# Reading an antibody interface with an RsaL-like protein

The target is an RsaL-like HTH domain-containing protein from Betaproteobacteria: MARKKKLDFSGIADVRKKESINQSEFWTRYGVTQSGGSRYEAGRNIPKPLSILLWLHQSGKVADKDLADALK

The starting antibody Fv, numbered sequentially along each chain: VH: QVQLVQSGAEVKKPGASVKVSCKGSGYDFTLYKMHWVRQAPGQRLEWIGEISPANDETKYNQKFKGRVTLTVDISASTAYMELSSLRSEDTAVYYCARYAPFIGLNIWGQGTLVTVSS VL: DVVMTQSPLSLPVTPGEPASISCRSSQSLLGGGDYNFLNWYLQKPGQSPQLLIYGASNRYSGVPDRFSGSGSGTDFTLKISRVEAEDVGVYYCMQTLELPLTFGQGTKVEIK

Co-folded model of the target and the binder:
Amino acid sequence: MARKKKLDFSGIADVRKKESINQSEFWTRYGVTQSGGSRYEAGRNIPKPLSILLWLHQSGKVADKDLADALK
Amino acid sequence: QVQLVQSGAEVKKPGASVKVSCKGSGYDFTLYKMHWVRQAPGQRLEWIGEISPANDETKYNQKFKGRVTLTVDISASTAYMELSSLRSEDTAVYYCARYAPFIGLNIWGQGTLVTVSS
Amino acid sequence: DVVMTQSPLSLPVTPGEPASISCRSSQSLLGGGDYNFLNWYLQKPGQSPQLLIYGASNRYSGVPDRFSGSGSGTDFTLKISRVEAEDVGVYYCMQTLELPLTFGQGTKVEIK
Repeated sequence: MARKKKLDFSGIADVRKKESINQSEFWTRYGVTQSGGSRYEAGRNIPKPLSILLWLHQSGKVADKDLADALK
Repeated sequence: QVQLVQSGAEVKKPGASVKVSCKGSGYDFTLYKMHWVRQAPGQRLEWIGEISPANDETKYNQKFKGRVTLTVDISASTAYMELSSLRSEDTAVYYCARYAPFIGLNIWGQGTLVTVSS
Repeated sequence: DVVMTQSPLSLPVTPGEPASISCRSSQSLLGGGDYNFLNWYLQKPGQSPQLLIYGASNRYSGVPDRFSGSGSGTDFTLKISRVEAEDVGVYYCMQTLELPLTFGQGTKVEIK
């Protein structure tokens, strides 16, 4: 029985680090400050709206350009 | 270590099909789109298409409309590119490459030479 | 499709000297957050392409600091401050703004 993939980014620091991206560069892509991102990586619960955005972007439903343009 | 290993070289006749595999290791296969790019002799790199392992969603270069099919087998951490109705101008090295968000194609397979000759 | 144009197409260099490669796009690659959707790759003889620079100016992990990227919008430059023998190969720019991803023609760097 196939399991549905959960919206879980508890390991987000590992994803960022494996791509060699600093915290400011990574988190500002999502409208999150470097300090906010640092707290999420240290274990602060990621709000559901942010978890959804992370999933949509990481999975390819939201393109890099779409996300960058929304931040304008 | 993150690695993409492709299947071996293929020799095909015009009108045949070819299926190239690309096995990923050392990373979560479902978190990254897989892209396919080819390089014909003396020509620039040419994008073929992409597939998201998370939901099997595909996008294709219009130049290959109807001839290319991209698939994944998540349990084997393997992506496949099938190109049908082969022509001599399809002779090229075919690469898989992993797309990292905002970085781009950061990890490439070793390439698979496909030769189409009569 | 976004057309990418490189110059020069052939660049013979003397080891230890600088090299510079230009890339132009048919439309602006500048997106929100002042991000330029432009990458540079090196394809060494007999190898697959390897990422050098992403976002016009960010060195990818493990890339020596003699490689630098600059430019914005439609005009981009890759510089090698002091060319080494291991730097020979074909350099490509690629845009990541929209699909299809498109590459420049390549610039062959070789020791003269």

All structures and binding effects here are computed predictions, and none has been measured.

## The VH loops

Q: Does VH Y99R improve recognition of the target?

A: No, predicted recognition worsens. In the parent (the best design so far), VH Tyr99 lies against target Asp64 and hydrogen-bonds to it. Arginine could in principle pair with that acid, but the variant has no reliable modelled placement, suggesting that charge cannot replace the ring's fit.

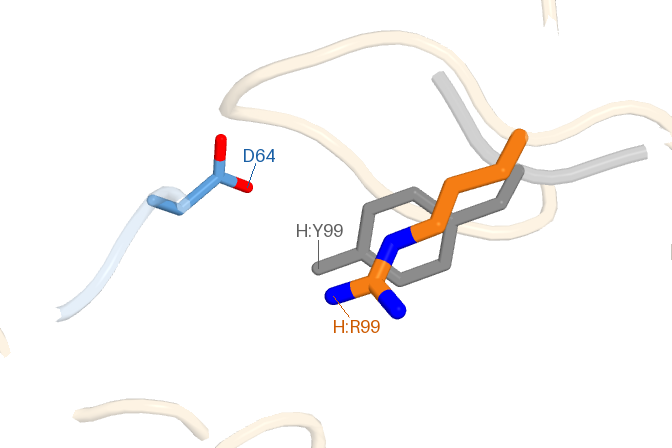
VH Y99R near target Asp64, with the old side chain gray, the new one orange and target residues blue. These views use one predicted model apiece and draw its polar contacts as dashes; only those that persist from model to model count as bonds in the text.

Q: How does VH S52H stack up against the parent?

A: Ahead in predicted binding, so it becomes the parent. Serine hydrogen-bonds to the backbone of target Ser59. The larger histidine bonds to the backbone of target Gln58 and rests against Ser59. That added contact may outweigh a backbone hydrogen bond lost between VH Pro101 and target Arg29.

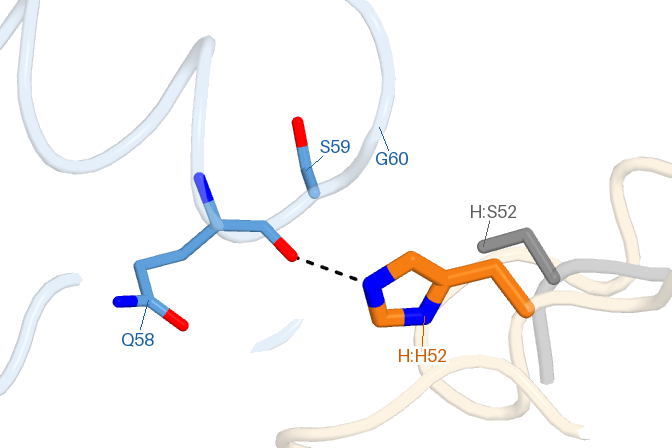
VH S52H beside target Gln58, Ser59 and Gly60.

Q: Does a design with VH L31Y, Y99R and F102D bind more tightly?

A: No, predicted binding is far weaker, with no dependable pose. The parent's VH Phe102 nestles among target Arg29, His57, Asp64 and Leu67. Aspartate would remove that ring and bring like charges together, although Y99R is already harmful alone.

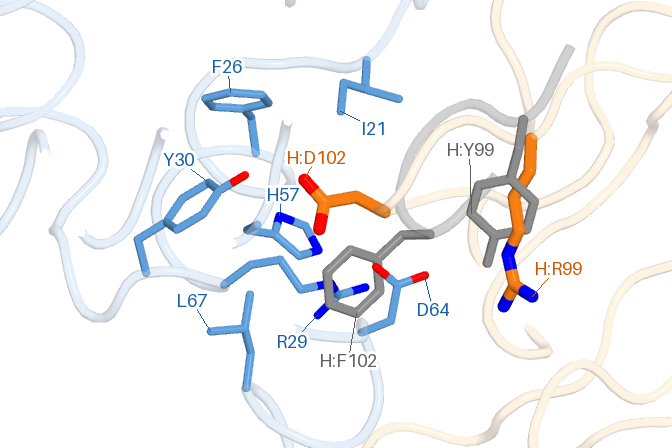
VH F102D and Y99R among target Arg29, His57, Asp64 and Leu67.

Q: Does VH T30I improve recognition?

A: No, predicted recognition is about the same, and the parent stays. Either side chain only grazes target Lys5. A new backbone hydrogen bond from VH Leu31 to target Gln58 brings no evident benefit.

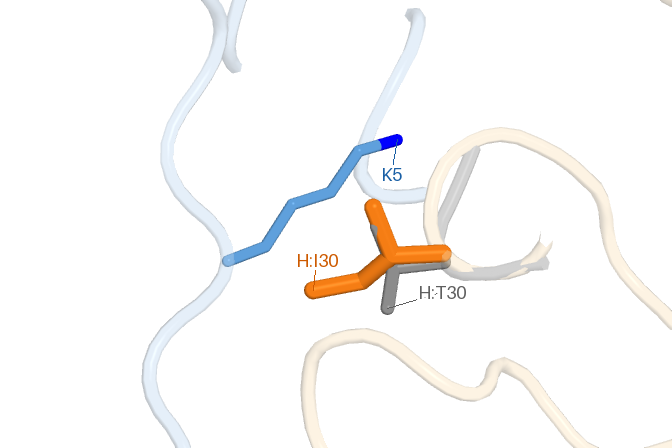
VH T30I next to target Lys5.

## The VL loops and their VH partners

Q: How does VH T30I with VL G33L and N58K compare with the parent?

A: It is predicted to bind better, and all three mutations carry forward. Where glycine hardly reaches target Ala68, VL Leu33 makes hydrophobic contact with Ala68 and Leu71. VL Lys58 lies against the oppositely charged target Glu25, whereas asparagine had no lasting partner. VH Ile30 merely brushes target Arg3. Since T30I alone is neutral, the gain probably involves the VL mutations.

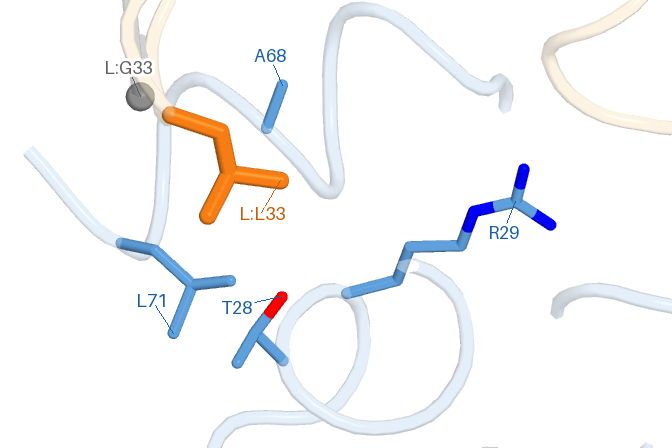
VL G33L beside target Ala68 and Leu71.

Q: Do VH H52Y, E57I and F102D together tighten binding?

A: No, modelled binding is much weaker, and no convincing complex emerges. The mutations replace the histidine bonded to target Gln58, the glutamate salt-bridged to target Lys61 and the ring against target Arg29 and His57. Any of these losses could contribute.

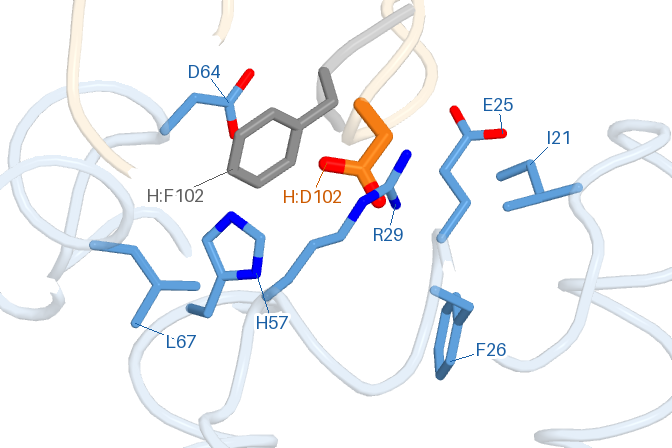
VH F102D, overlaid on the earlier design's pose, near target Arg29, His57 and Asp64.

Q: Do VL G32K, L33N and K58N improve recognition?

A: No, predicted recognition worsens. VL Lys32 keeps the backbone hydrogen bond to target Asp69 and adds contact with Asp69 and Lys72. However, polar VL Asn33 retains target Ala68 but loses Leu71, and VL Asn58 lets go of target Glu25. The losses seem to outweigh the additions.

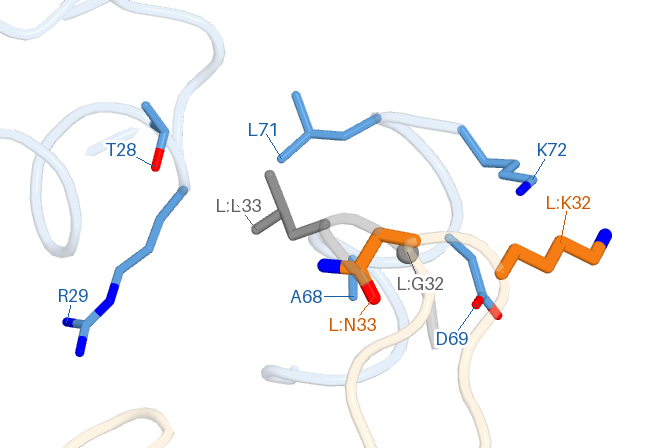
VL L33N and G32K near target Ala68, Asp69, Leu71 and Lys72.

## The middle of CDR-H3

Q: Where does VH F102S stand against the parent?

A: Far behind in predicted binding. Phenylalanine contacts target Arg29, His57, Asp64 and Ala68, while its backbone hydrogen-bonds to Asp64. With serine, the antibody cannot be placed reliably, probably because a small polar group leaves that space unfilled.

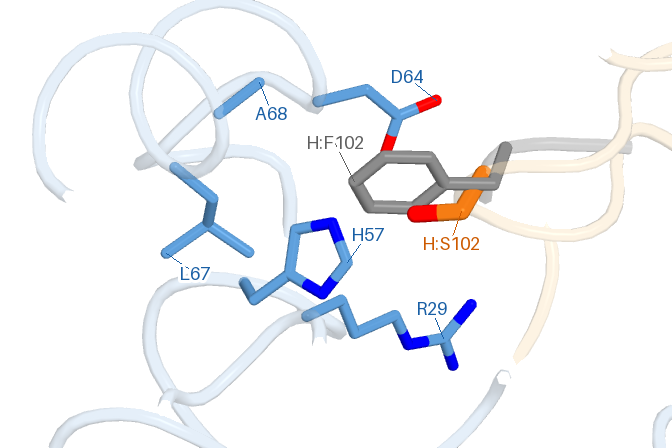
VH F102S among target Arg29, His57, Asp64 and Ala68.

Q: Does VH F102P bind more tightly than the parent?

A: No, computed binding is weaker. Of the ring's partners, proline keeps only target Arg29, and it has no backbone NH to donate to target Asp64. VL Gly32 also loses its bond to target Asp69. New contacts from VH Leu31 and Tyr32 to target Val15 apparently cannot compensate.

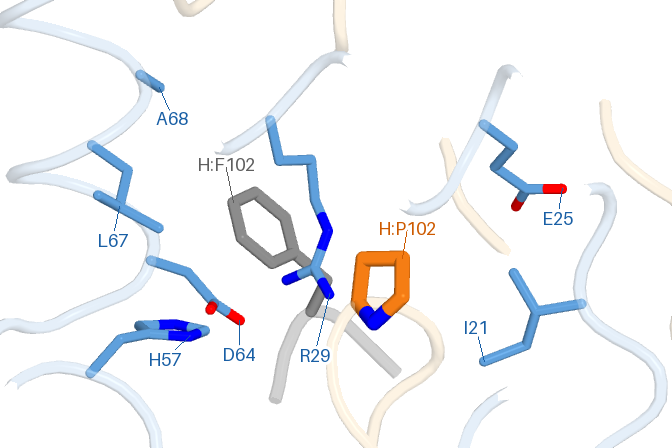
VH F102P with target Arg29, His57 and Asp64.

## CDR-H1, CDR-H2 and the VL rim

Q: Does VH A54G improve recognition?

A: No, predicted recognition is essentially unaffected, so alanine stays. It only skims target Arg3, and glycine likewise skims target Lys4, suggesting that the methyl group contributes little here.

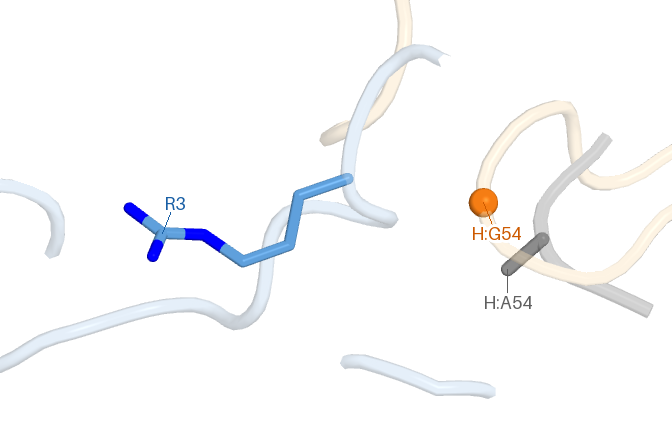
VH A54G near target Arg3.

Q: How do VH K33I and A54L with VL G32D fare against the parent?

A: They fall far behind in the prediction, without a trustworthy pose. In the parent, VH Lys33 and Ala54 lightly touch target Gly60 and Arg3, respectively, while the VL Gly32 backbone bonds to target Asp69. An aspartate there might repel Asp69, but its effect is not isolated.

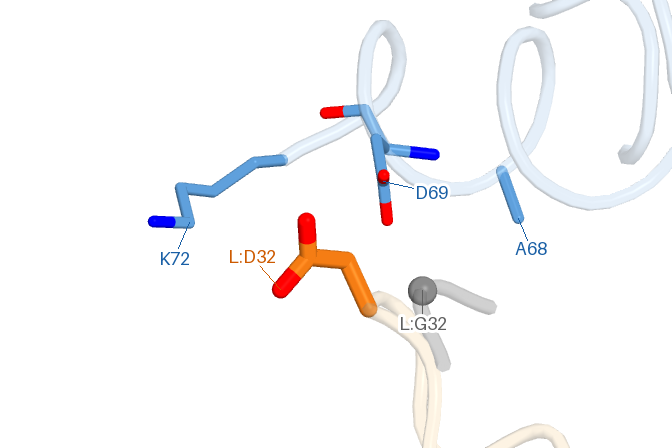
VL G32D beside target Ala68, Asp69 and Lys72.

Q: Does VH D28E with VL G32Y and K58H bind more tightly?

A: No, binding is expected to weaken. VL Tyr32 covers target Ala68, Asp69 and Lys72 but gives up glycine's backbone hydrogen bond. The salt bridge from VH position 28 moves from target Lys5 to Lys6, and VL His58 scarcely reaches target Glu25. VH Tyr99 and Pro101 also lose packing, so the interface may shift unfavorably.

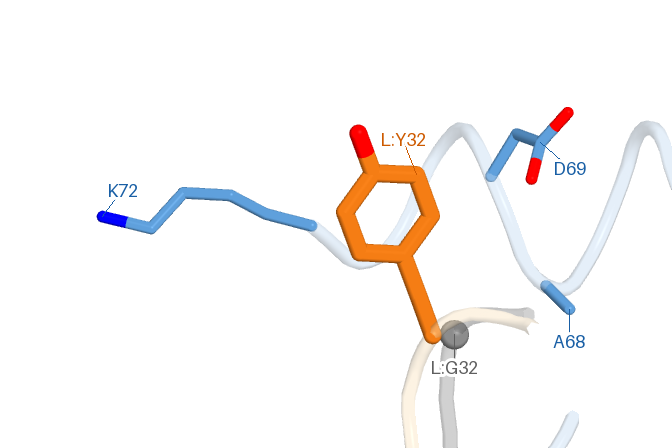
VL G32Y beside target Ala68, Asp69 and Lys72.

Q: Do VH L31S and Y32N with VL G32L improve recognition?

A: No, predicted recognition drops sharply, leaving the pose uncertain. In the parent, the backbones of VH Leu31 and VL Gly32 bond to target Gln58 and Asp69, respectively, and VH Tyr32 sits near target Glu19. Shrinking the VH side chains while enlarging the VL one may unsettle both loops.

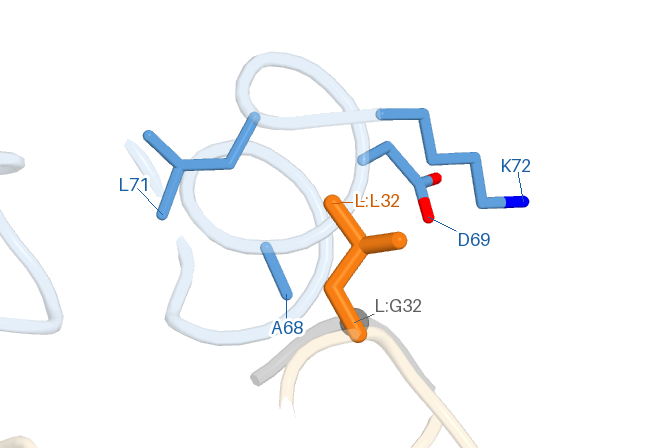
VL G32L near target Ala68, Asp69, Leu71 and Lys72.

Q: How do VH D28G and A54M with VL K58H stack up?

A: Roughly level in predicted binding, so the parent stays. VH Gly28 forfeits the salt bridge to target Lys5, and VL His58 loses target Glu25, while the longer VH Met54 reaches target Ser59. Either the changes offset each other or these contacts matter little.

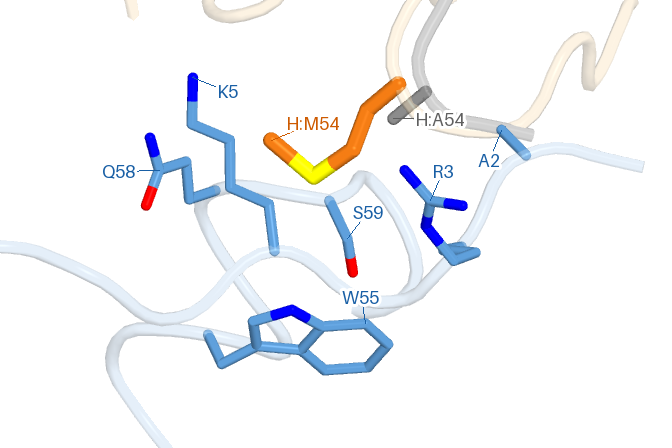
VH A54M near target Arg3, Trp55, Gln58 and Ser59.

## CDR-H2 and the CDR3 loops

Q: Do VH H52A and N55F with VL L97W give tighter binding?

A: Yes, predicted binding is far tighter, and this becomes the parent. VH Phe55 settles against target Leu56, Ser59 and Lys61, where asparagine made only glancing contacts. VH Ala52 gives up histidine's bond to target Gln58, and VL Trp97 lies against target Lys65 as leucine did. VH Leu31 gains packing with target Trp55 and Gln58, and VH Lys33 with target Gly60. The smaller residue at VH 52 may let the new phenyl ring sit closer, but the credit belongs to the combination.

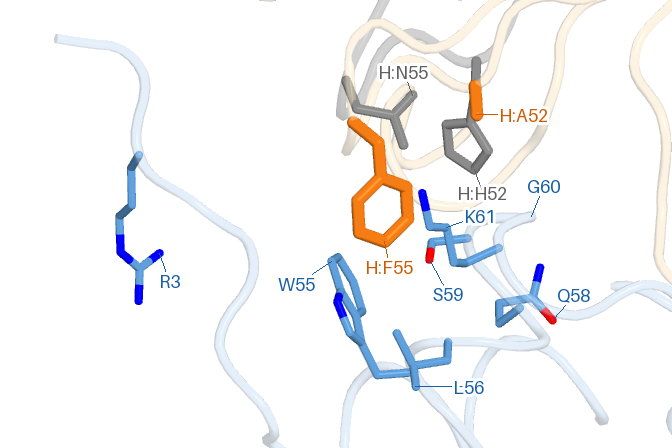
VH N55F and H52A near target Leu56, Gln58, Ser59 and Lys61.

Q: Does VH P101L improve recognition?

A: No, predicted recognition is far worse. Both residues contact target His57 and Gln58, so the contacts do not explain the drop. Proline's rigid ring may help hold CDR-H3 in shape.

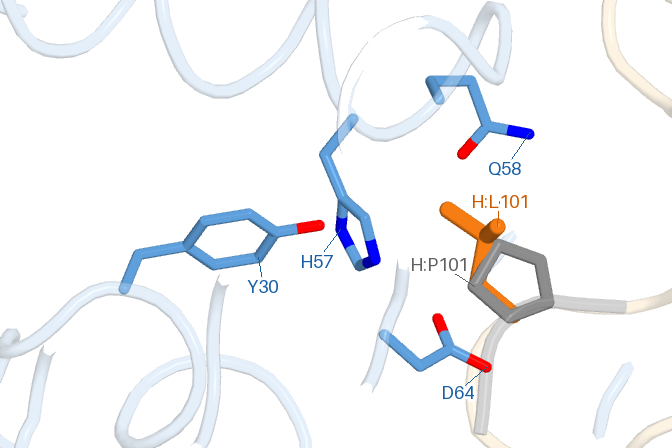
VH P101L beside target His57 and Gln58.

## The whole interface

The best design overall carries VH T30I, S52A and N55F with VL G33L, N58K and L97W, and is predicted to bind far better than the start.

Its sequence: VH: QVQLVQSGAEVKKPGASVKVSCKGSGYDFILYKMHWVRQAPGQRLEWIGEIAPAFDETKYNQKFKGRVTLTVDISASTAYMELSSLRSEDTAVYYCARYAPFIGLNIWGQGTLVTVSS VL: DVVMTQSPLSLPVTPGEPASISCRSSQSLLGGLDYNFLNWYLQKPGQSPQLLIYGASKRYSGVPDRFSGSGSGTDFTLKISRVEAEDVGVYYCMQTWELPLTFGQGTKVEIK

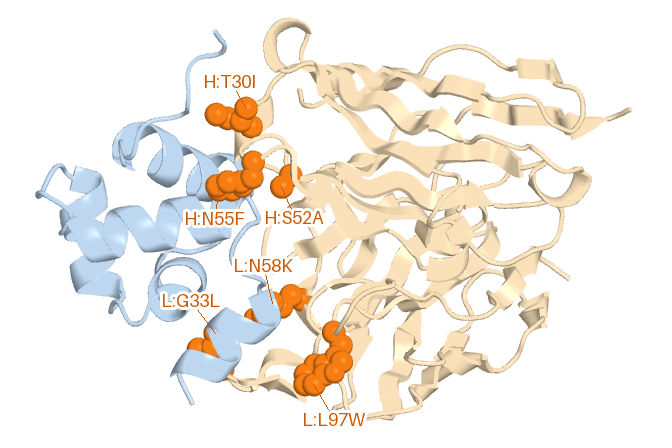
The final complex, with the target pale blue, the binder pale orange and side chains that differ from the start as orange spheres.

The predictions favor an intact CDR-H3: aromatic VH Phe102 against target Arg29, His57, Asp64 and Ala68, VH Tyr99 hydrogen-bonding to Asp64, and proline at VH 101. The best design also keeps salt bridges from VH Arg98 to target Glu19 and from VH Glu57 to target Lys61, though neither is tested alone.

Around that core, they favor added hydrophobic contact, on evidence from combined mutations. This means phenylalanine at VH 55 near target Leu56 with a small residue at VH 52, leucine at VL 33 against target Ala68 and Leu71, and tryptophan at VL 97 along target Lys65. VH 28, 30 and 54 appear more tolerant.

They argue against serine, proline or aspartate at VH 102, arginine at VH 99 and leucine at VH 101. Glycine is the safest choice at VL 32, since every design replacing it is predicted to bind worse, although always alongside other mutations.